# Side-chain replacements in a minibinder for a peptidoglycan recognition protein

The target is peptidoglycan recognition protein 4-like isoform X1 from Macrosteles quadrilineatus, possibly a single domain of it: MNKEIPPEELNELKTPTVEYTVVSRAGWGAQESKSSLKPLKHPIKNILMAFNTNVEDCTTKDECKERMRQLQQMHLDKGLPDMHYNFTVGGDGNIYEGRGWNYQPEPFKENSQFDETSICVGVLGDSNDPDPENPFPPLIHALYLANYGVEQKFMEDPYEFAEDEQKFDS

The starting design is a 68-residue helical minibinder: MSSEEMKMLMKEAFEFLKRIVKMNREELEKELEIVKKQVEKAEREGETEFITNVLYVKRQLLKDALAQ

Backbone model:
Amino acid sequence: MNKEIPPEELNELKTPTVEYTVVSRAGWGAQESKSSLKPLKHPIKNILMAFNTNVEDCTTKDECKERMRQLQQMHLDKGLPDMHYNFTVGGDGNIYEGRGWNYQPEPFKENSQFDETSICVGVLGDSNDPDPENPFPPLIHALYLANYGVEQKFMEDPYEFAEDEQKFDS
Amino acid sequence: MSSEEMKMLMKEAFEFLKRIVKMNREELEKELEIVKKQVEKAEREGETEFITNVLYVKRQLLKDALAQ
């Protein structure tokens, strides 16, 4: 693991079937976490998808990097130590590193069993209309992330899917 | 698509992904042709949105795997 990787190629995720790129925190210009994050123990049992990130759609890598910086700042302004999400998926087809595989998202008020067992994946923007030629890109990329997590023993198999309905902007 | 249908789609798609990651290129190509025909039939016969969306996702997973 410990070799240096260019900022935009950090955490390139490879599977026997699919190769894709995760844009690292350095790659999108993340601020450092403002305080210590709680460690996340493996194996992870749940992926929680959030469709309420409240940033505008992005269709290019440069746009999605800007959305990531905006999203982080929004959460920092609310007093969070970092953005809530472990990863996000953009309309450009890339996965973006948030808190990553090793740190907990923010606690879940009504479902605290998720606190130590889950990663959260946020969808940048609010567009999710099906297109037969490009079906559900955020869900497909979350599947690839999950498959990588299972292969690396970060996640258990089977894992559970749920929605993350927490709100930080109101 | 409802939240429950989305959960079902994700579970179906993940099980399919686990199966296809074990396939070689010849097997992937055969599976893609099967799924392509299933898509054509579903569109022609007006299958439910859920069934059709599952097939679109399977086709995309296979296309991605073959693009490696």

The binder's first helix lies against the target's Phe136, Leu139, Leu143, Asn147 and Phe161. Its third helix runs past the target's Pro132, Glu133, Pro135, Ile140 and Tyr144. All structures and binding outcomes here come from computation, not experiment.

Each variant is made from, and compared with, the best design so far. Replacements are always in the binder.

## Glu26Lys/Glu40Ala/Gln60Lys

Problem: Is Glu26Lys/Glu40Ala/Gln60Lys predicted to be deleterious to binding?

Solution: No; it is predicted to be highly advantageous, and becomes the best design so far. Positions 26 and 40, in the second helix, make no steady target contact before or after. In the third helix, Lys60 keeps glutamine's contact with target Pro135 but loses target Ile140. Elsewhere, binder Met6, Lys7 and Gln68 gain contacts with target Phe161, Ala162 and Pro16, respectively. All three replacements make the binder less negative, which may suit this acidic target, but none can be credited individually.

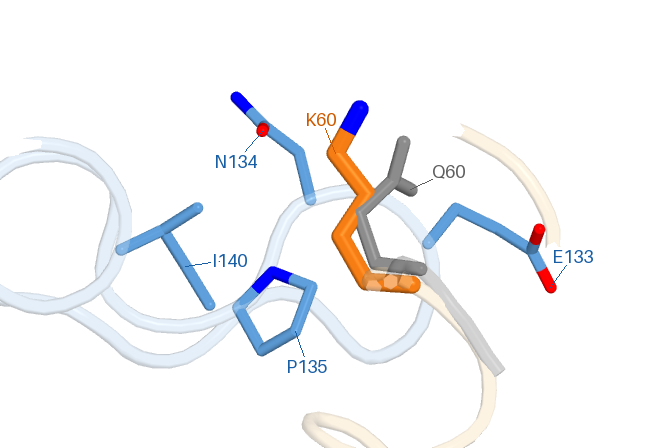
Gln60Lys beside target Glu133, Pro135 and Ile140, with the old side chain gray, the new one orange and target residues blue. In every panel, a dashed line is a polar contact in that particular model; a bond that most other predictions lack is treated as absent in the text.

## Lys22Arg

Problem: Is Lys22Arg worth synthesizing if the goal is tighter binding?

Solution: Probably not; predicted binding looks about unchanged, and the replacement is not kept. Either side chain at this first-helix position only grazes target Thr15, and both are positive. Binder Gln68 loses target Pro16 at little apparent cost.

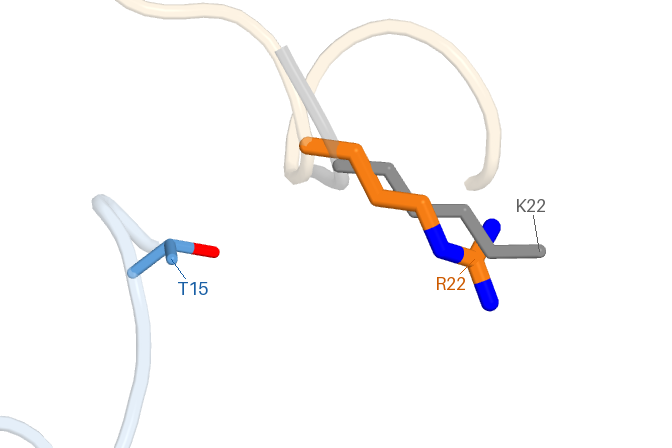
Lys22Arg beside target Thr15.

## Leu17Ile/Lys18Ile/Asp64Pro

Problem: After Leu17Ile/Lys18Ile/Asp64Pro, how well is the binder expected to bind?

Solution: Far less well than before. The model cannot place it reliably on the target. Previously, binder Leu17 rests on target Leu143, Tyr144 and Asn147, binder Lys18 forms a salt bridge with target Asp157, and binder Asp64 hydrogen-bonds to target Tyr144. Isoleucine cannot form a salt bridge, and proline tends to break helices, but the causes cannot be separated here.

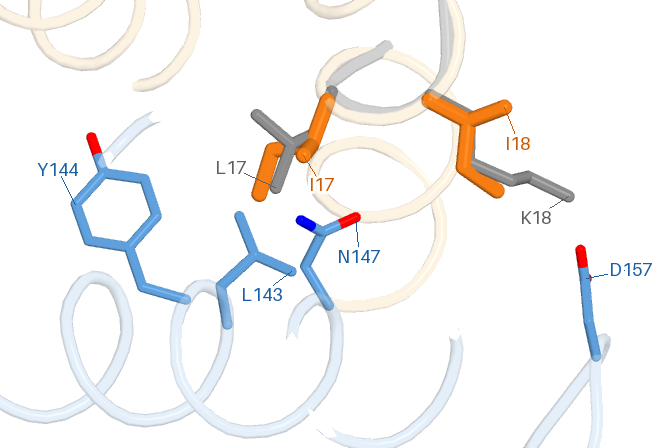
Leu17Ile and Lys18Ile, laid onto the earlier pose, with target Leu143, Tyr144, Asn147 and Asp157.

## Met1Ile

Problem: Say whether Met1Ile is predicted to hurt or help binding.

Solution: It is predicted to hurt. Both residues touch target Phe136 from the binder's N-terminal end, so the local contact does not explain the result. Further along, binder Met6 loses target Phe161, and binder Phe14 loses target Asn147 and Val150, suggesting that the first helix sits less snugly.

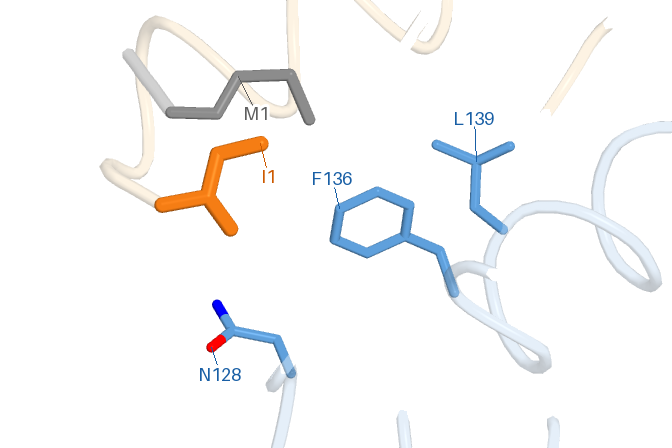
Met1Ile with target Asn128, Phe136 and Leu139.

## Leu28Met

Problem: Might Leu28Met be expected to bind the target more poorly?

Solution: Yes, much poorer binding is expected. Leu28, in the second helix, rests against target Pro16, whereas methionine finds no lasting contact. Binder Gln68 gains target Val18, but binder Met6, Ala13 and Phe14 all lose contacts. Branched leucine may brace the helices better than flexible methionine.

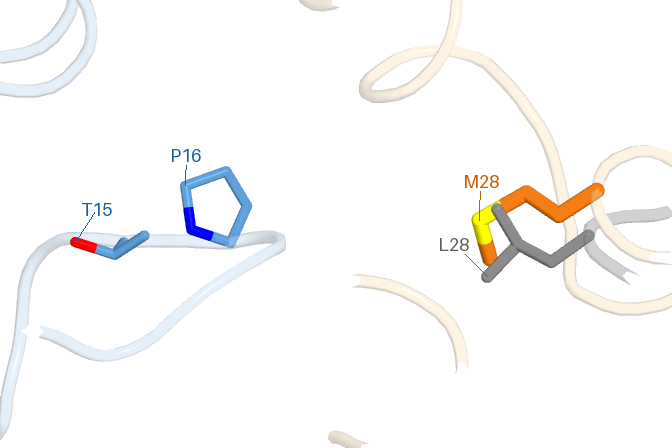
Leu28Met beside target Thr15 and Pro16.

## Ala13Arg

Problem: How does Ala13Arg change predicted affinity?

Solution: It lowers it sharply. Ala13 presents just a methyl group from the first helix to target Leu143, and with arginine no dependable binding arrangement emerges. This tight hydrophobic spot probably cannot accommodate a long, charged side chain.

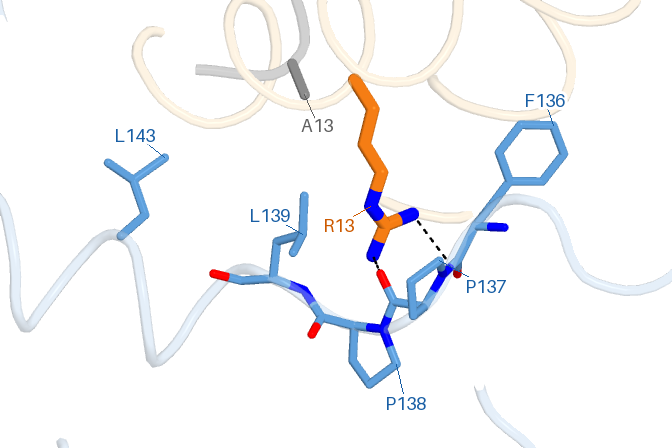
Ala13Arg with target Phe136, Leu139 and Leu143.

## Val21Thr/Leu62Thr/Asp64Asn

Problem: Is Val21Thr/Leu62Thr/Asp64Asn predicted to be deleterious to binding?

Solution: No, it is predicted to be roughly neutral, and is not carried forward. Binder position 21 loses its backbone hydrogen bond to target Thr15, while position 62 has no steady target contact either way. Asn64 preserves the hydrogen bond to target Tyr144, though not aspartate's packing against it. The replacements could each be harmless, or their effects could cancel.

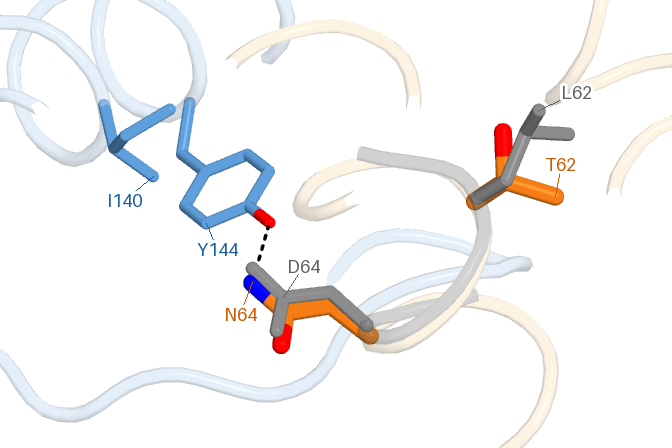
Asp64Asn and Leu62Thr with target Ile140 and Tyr144.

## Lys7Val/Leu17Lys/Lys18Gln

Problem: Is Lys7Val/Leu17Lys/Lys18Gln worth synthesizing for tighter binding?

Solution: No, it is predicted to bind far worse. The binder shifts, and its position 7 trades target Phe161 and Ala162 for Phe51 and Glu163. Lys17 leaves target Leu143 and only brushes Tyr144 and Asn147, while neutral Gln18 loses the salt bridge to target Asp157. A charge in the hydrophobic patch and a missing ion pair are both plausible causes.

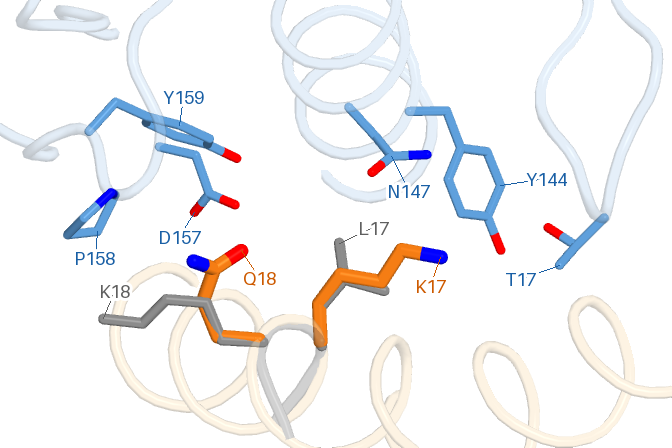
Leu17Lys and Lys18Gln near target Tyr144, Asn147 and Asp157, with the old binder laid onto the new pose.

## Asn53Leu/Leu61Gly/Gln68Asn

Problem: After Asn53Leu/Leu61Gly/Gln68Asn, how well is the binder expected to bind?

Solution: Much less well, and it docks differently. Binder position 53 moves from target Phe136 to Pro132, and the terminal residue 68 loses target Pro16 and Thr17. Glycine has no side chain to fill Leu61's place against target Ile140, Leu143 and Tyr144, and it also destabilizes helices. That makes it a likely, though unproven, contributor.

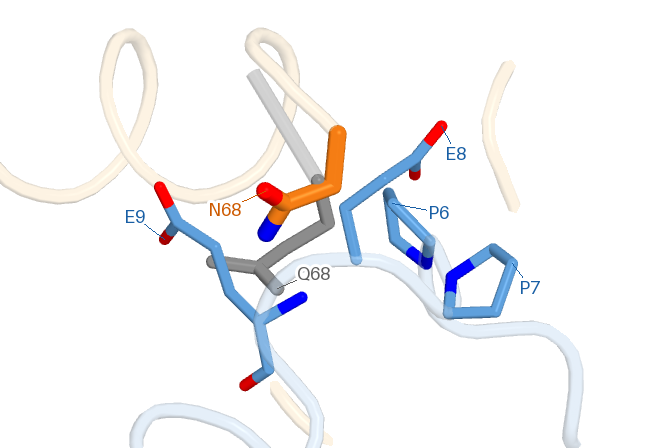
Gln68Asn near target Pro6, Pro7, Glu8 and Glu9, with the old binder laid onto the new pose.

## Met6Leu/Met10Phe/Leu17Ile

Problem: Say whether Met6Leu/Met10Phe/Leu17Ile is predicted to hurt or help binding.

Solution: It is predicted to hurt. Along the first helix, Leu6 gives up target Leu139 and Phe161 and gains Phe136, Phe10 exchanges target Leu143 for Met49, and Ile17 loses target Asn147. Neighboring binder residues both gain and lose contacts. All three positions stay hydrophobic, so shape probably matters as well as greasiness.

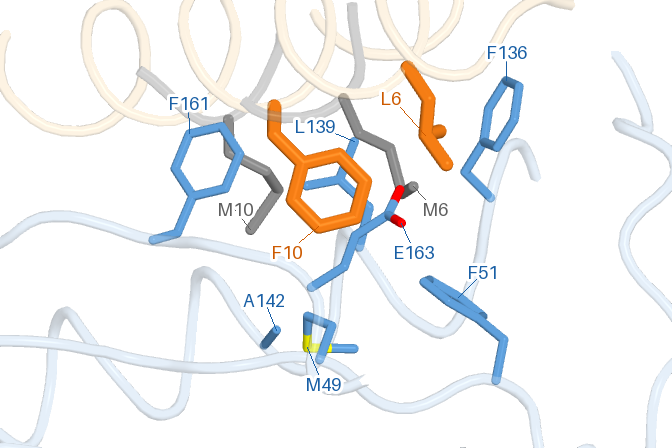
Met10Phe and Met6Leu with target Met49, Phe51, Phe136, Leu139 and Phe161.

## Phe14Leu

Problem: Might Phe14Leu be expected to bind the target more poorly?

Solution: Yes, far poorer binding is expected. The first helix's Phe14 spans target Leu143, Asn147, Val150 and Tyr159. Leucine keeps Leu143 and Tyr159 and picks up Phe161, but misses Asn147 and Val150. Binder Met6 and Lys7 also lose target Phe161. The broad ring seems necessary to fill this pocket.

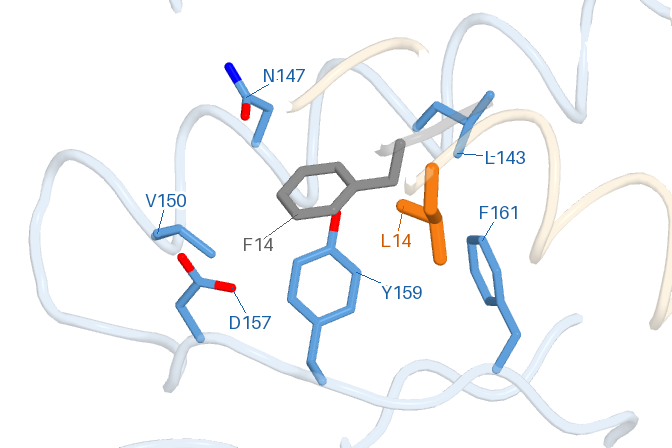
Phe14Leu with target Leu143, Asn147, Val150, Tyr159 and Phe161.

## Leu61Phe

Problem: How does Leu61Phe change predicted affinity?

Solution: It lowers it. Phenylalanine reaches from the third helix to the same target residues as leucine: Ile140, Leu143 and Tyr144. However, binder Ala13 loses target Leu143, so the bulkier ring may be crowding the neighboring helix away.

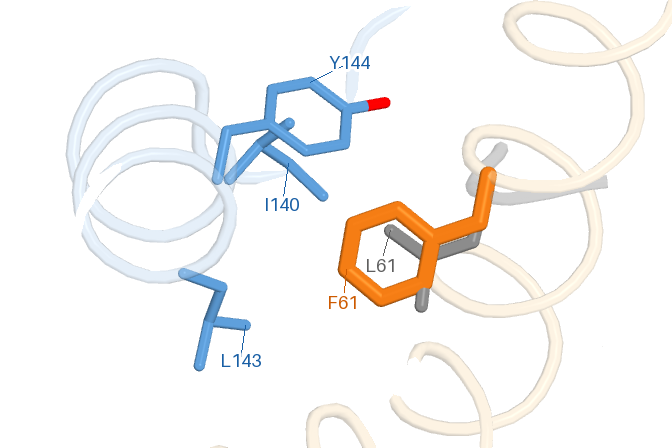
Leu61Phe with target Ile140, Leu143 and Tyr144.

## Lys18Phe/Asn24Lys/Asp64Phe

Problem: Is Lys18Phe/Asn24Lys/Asp64Phe predicted to be deleterious to binding?

Solution: Yes, severely so, and the model settles on no trustworthy complex. Phenylalanine side chains can supply neither binder Lys18's salt bridge to target Asp157 nor binder Asp64's hydrogen bond to target Tyr144. Asn24, in a binder loop, has no steady target contact to lose. The missing polar interactions are plausible causes, but neither is isolated.

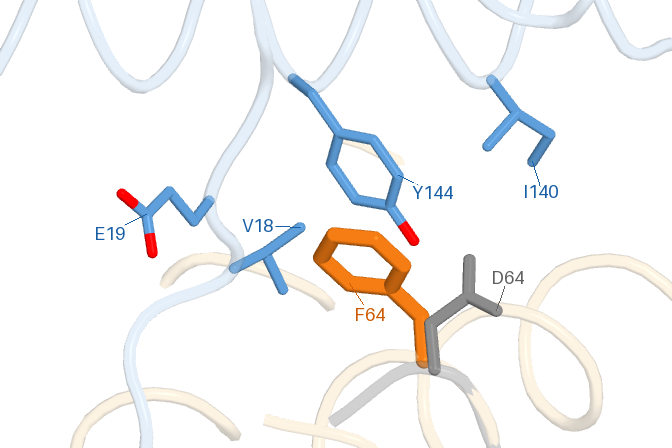
Asp64Phe, laid onto the earlier pose, with target Val18, Glu19, Ile140 and Tyr144.

## Leu17Ile

Problem: Is Leu17Ile alone worth synthesizing for tighter binding?

Solution: No, it is predicted to bind much worse. Isoleucine retains target Leu143 and Tyr144 but loses Asn147, as does binder Phe14. Branching closer to the backbone probably gives isoleucine a poorer fit. This replacement may account for much of the loss in the earlier combinations containing it, although the milder drop with Met6Leu/Met10Phe suggests that context matters.

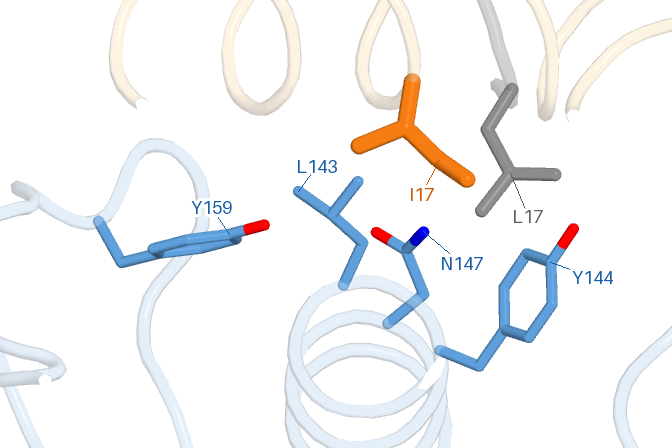
Leu17Ile with target Leu143, Tyr144, Asn147 and Tyr159.

## Asp64Asn

Problem: After Asp64Asn alone, how well is the binder expected to bind?

Solution: Better than before, making this the best design so far. Asn64 keeps the hydrogen bond to target Tyr144 but no longer packs against it, and binder Gln68 loses target Thr17. The contacts therefore do not explain the gain. A neutral amide may be easier to hold beside this acidic target than a carboxylate. In the earlier combination, Val21Thr, Leu62Thr or both apparently offset the benefit.

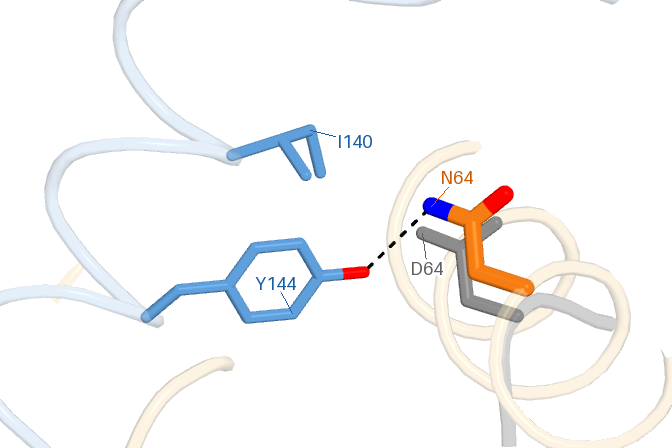
Asp64Asn with target Ile140 and Tyr144.

## Ser3Asp/Val21Ala/Leu61Phe

Problem: Say whether Ser3Asp/Val21Ala/Leu61Phe is predicted to hurt or help binding.

Solution: It is predicted to hurt greatly. Asp3 loses serine's hydrogen bond to target Glu163, whose charge may repel it. Ala21 gives up valine's contact with target Val18. The binder slides, leaving Phe61 without a stable partner on the target. Leu61Phe is unfavorable alone, and the other replacements may compound it.

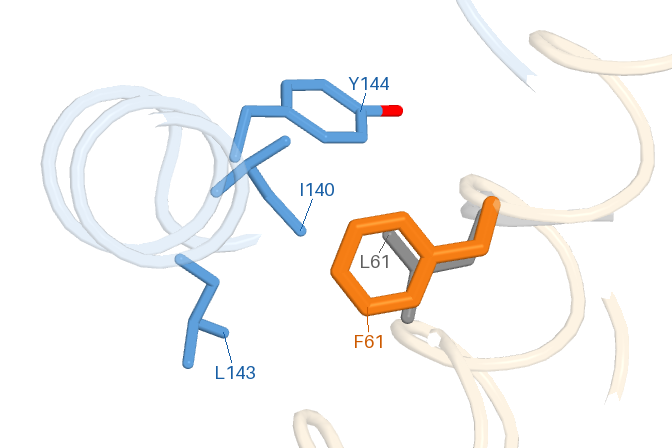
Leu61Phe with target Ile140, Leu143 and Tyr144.

## Arg19Lys/Lys26Glu/Asn64Asp

Problem: Might Arg19Lys/Lys26Glu/Asn64Asp be expected to bind more poorly?

Solution: Yes, poorer binding is expected. Binder positions 19 and 26 make no steady target contact in either form. Asp64 keeps the hydrogen bond to target Tyr144 and regains packing there, while binder Lys18 loses its packing against target Asp157. Undoing Asp64Asn could suffice to explain the drop, and the negative charge at 26 may add to it.

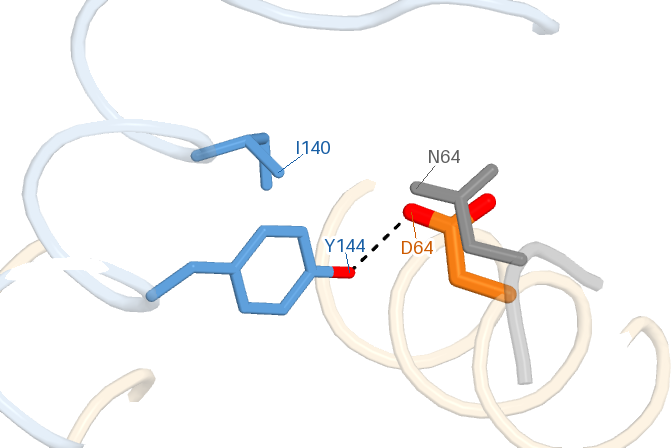
Asn64Asp with target Ile140 and Tyr144.

## Tyr56Asn

Problem: How does Tyr56Asn change predicted affinity?

Solution: It lowers it greatly. The third helix's Tyr56 lies against target Pro132 and Pro135, but asparagine reaches only Pro135. The binder shifts, and its Met1 and Met6 lose contacts too. Aromatic rings pack well against proline, so tyrosine probably anchors the binder on this loop.

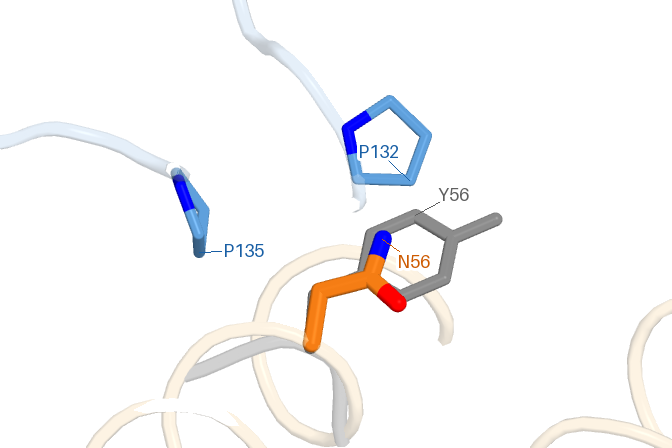
Tyr56Asn with target Pro132 and Pro135.

## Met8Glu/Val21Thr/Lys60Gln

Problem: Is Met8Glu/Val21Thr/Lys60Gln predicted to be deleterious to binding?

Solution: Yes, strongly. Binder position 8 has no steady target contact either way, and Thr21 only skims target Val18, where valine packs. Gln60 regains target Ile140, but binder Val57 and Leu61 lose it. The more negative charge may contribute, though no single replacement can be blamed.

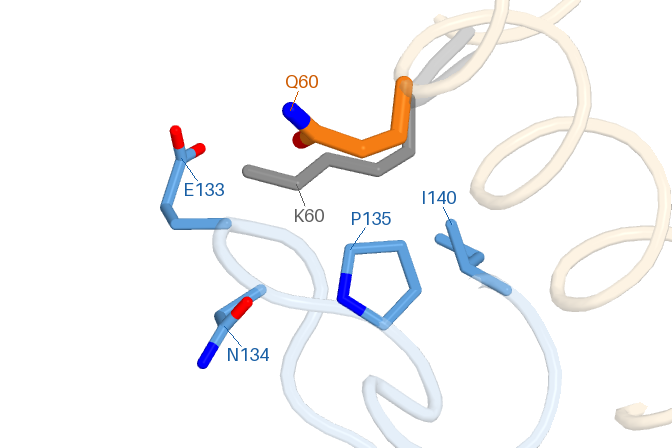
Lys60Gln with target Glu133, Pro135 and Ile140.

## The resulting design

The best design overall carries Glu26Lys/Glu40Ala/Gln60Lys/Asp64Asn. It is predicted to bind far better than the starting design, with a confidently modelled interface: MSSEEMKMLMKEAFEFLKRIVKMNRKELEKELEIVKKQVAKAEREGETEFITNVLYVKRKLLKNALAQ

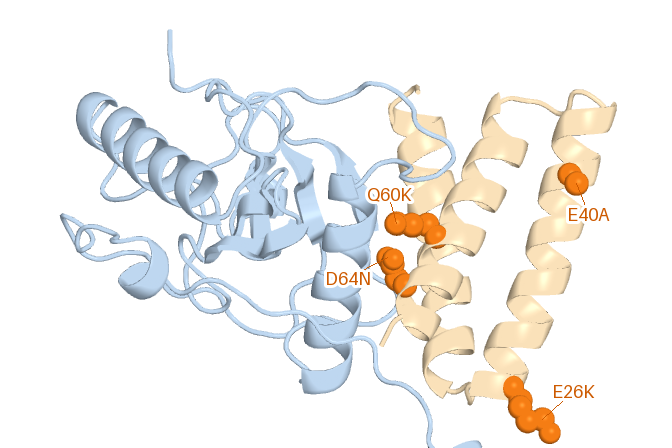
The final complex, with the target pale blue, the binder pale orange and side chains that differ from the start as orange spheres.

## What this target wants

The predictions favor a closely fitted hydrophobic center around target Leu143. On the binder, that means small alanine at 13, aromatic phenylalanine at 14, and leucine at 17 and 61. They also favor Tyr56 against the target's prolines, Leu28 against target Pro16, and Met1 at the N-terminus. Binder Met6 and Met10 cover target Leu139 and Phe161, though they are only tested in combination.

At the rim, the predictions favor a neutral hydrogen-bonding asparagine at binder position 64, facing target Tyr144. Every variant that replaces binder Lys18, the partner of target Asp157, is predicted to bind far worse, although each has other replacements too. Binder Arg59 and Lys63 pair with target Glu133 but remain untested.

Overall, the predictions lean toward a less negative binder. They disfavor charge or extra bulk in the hydrophobic center, smaller side chains in place of the aromatic anchors, and even similar-looking hydrophobic swaps at closely packed positions.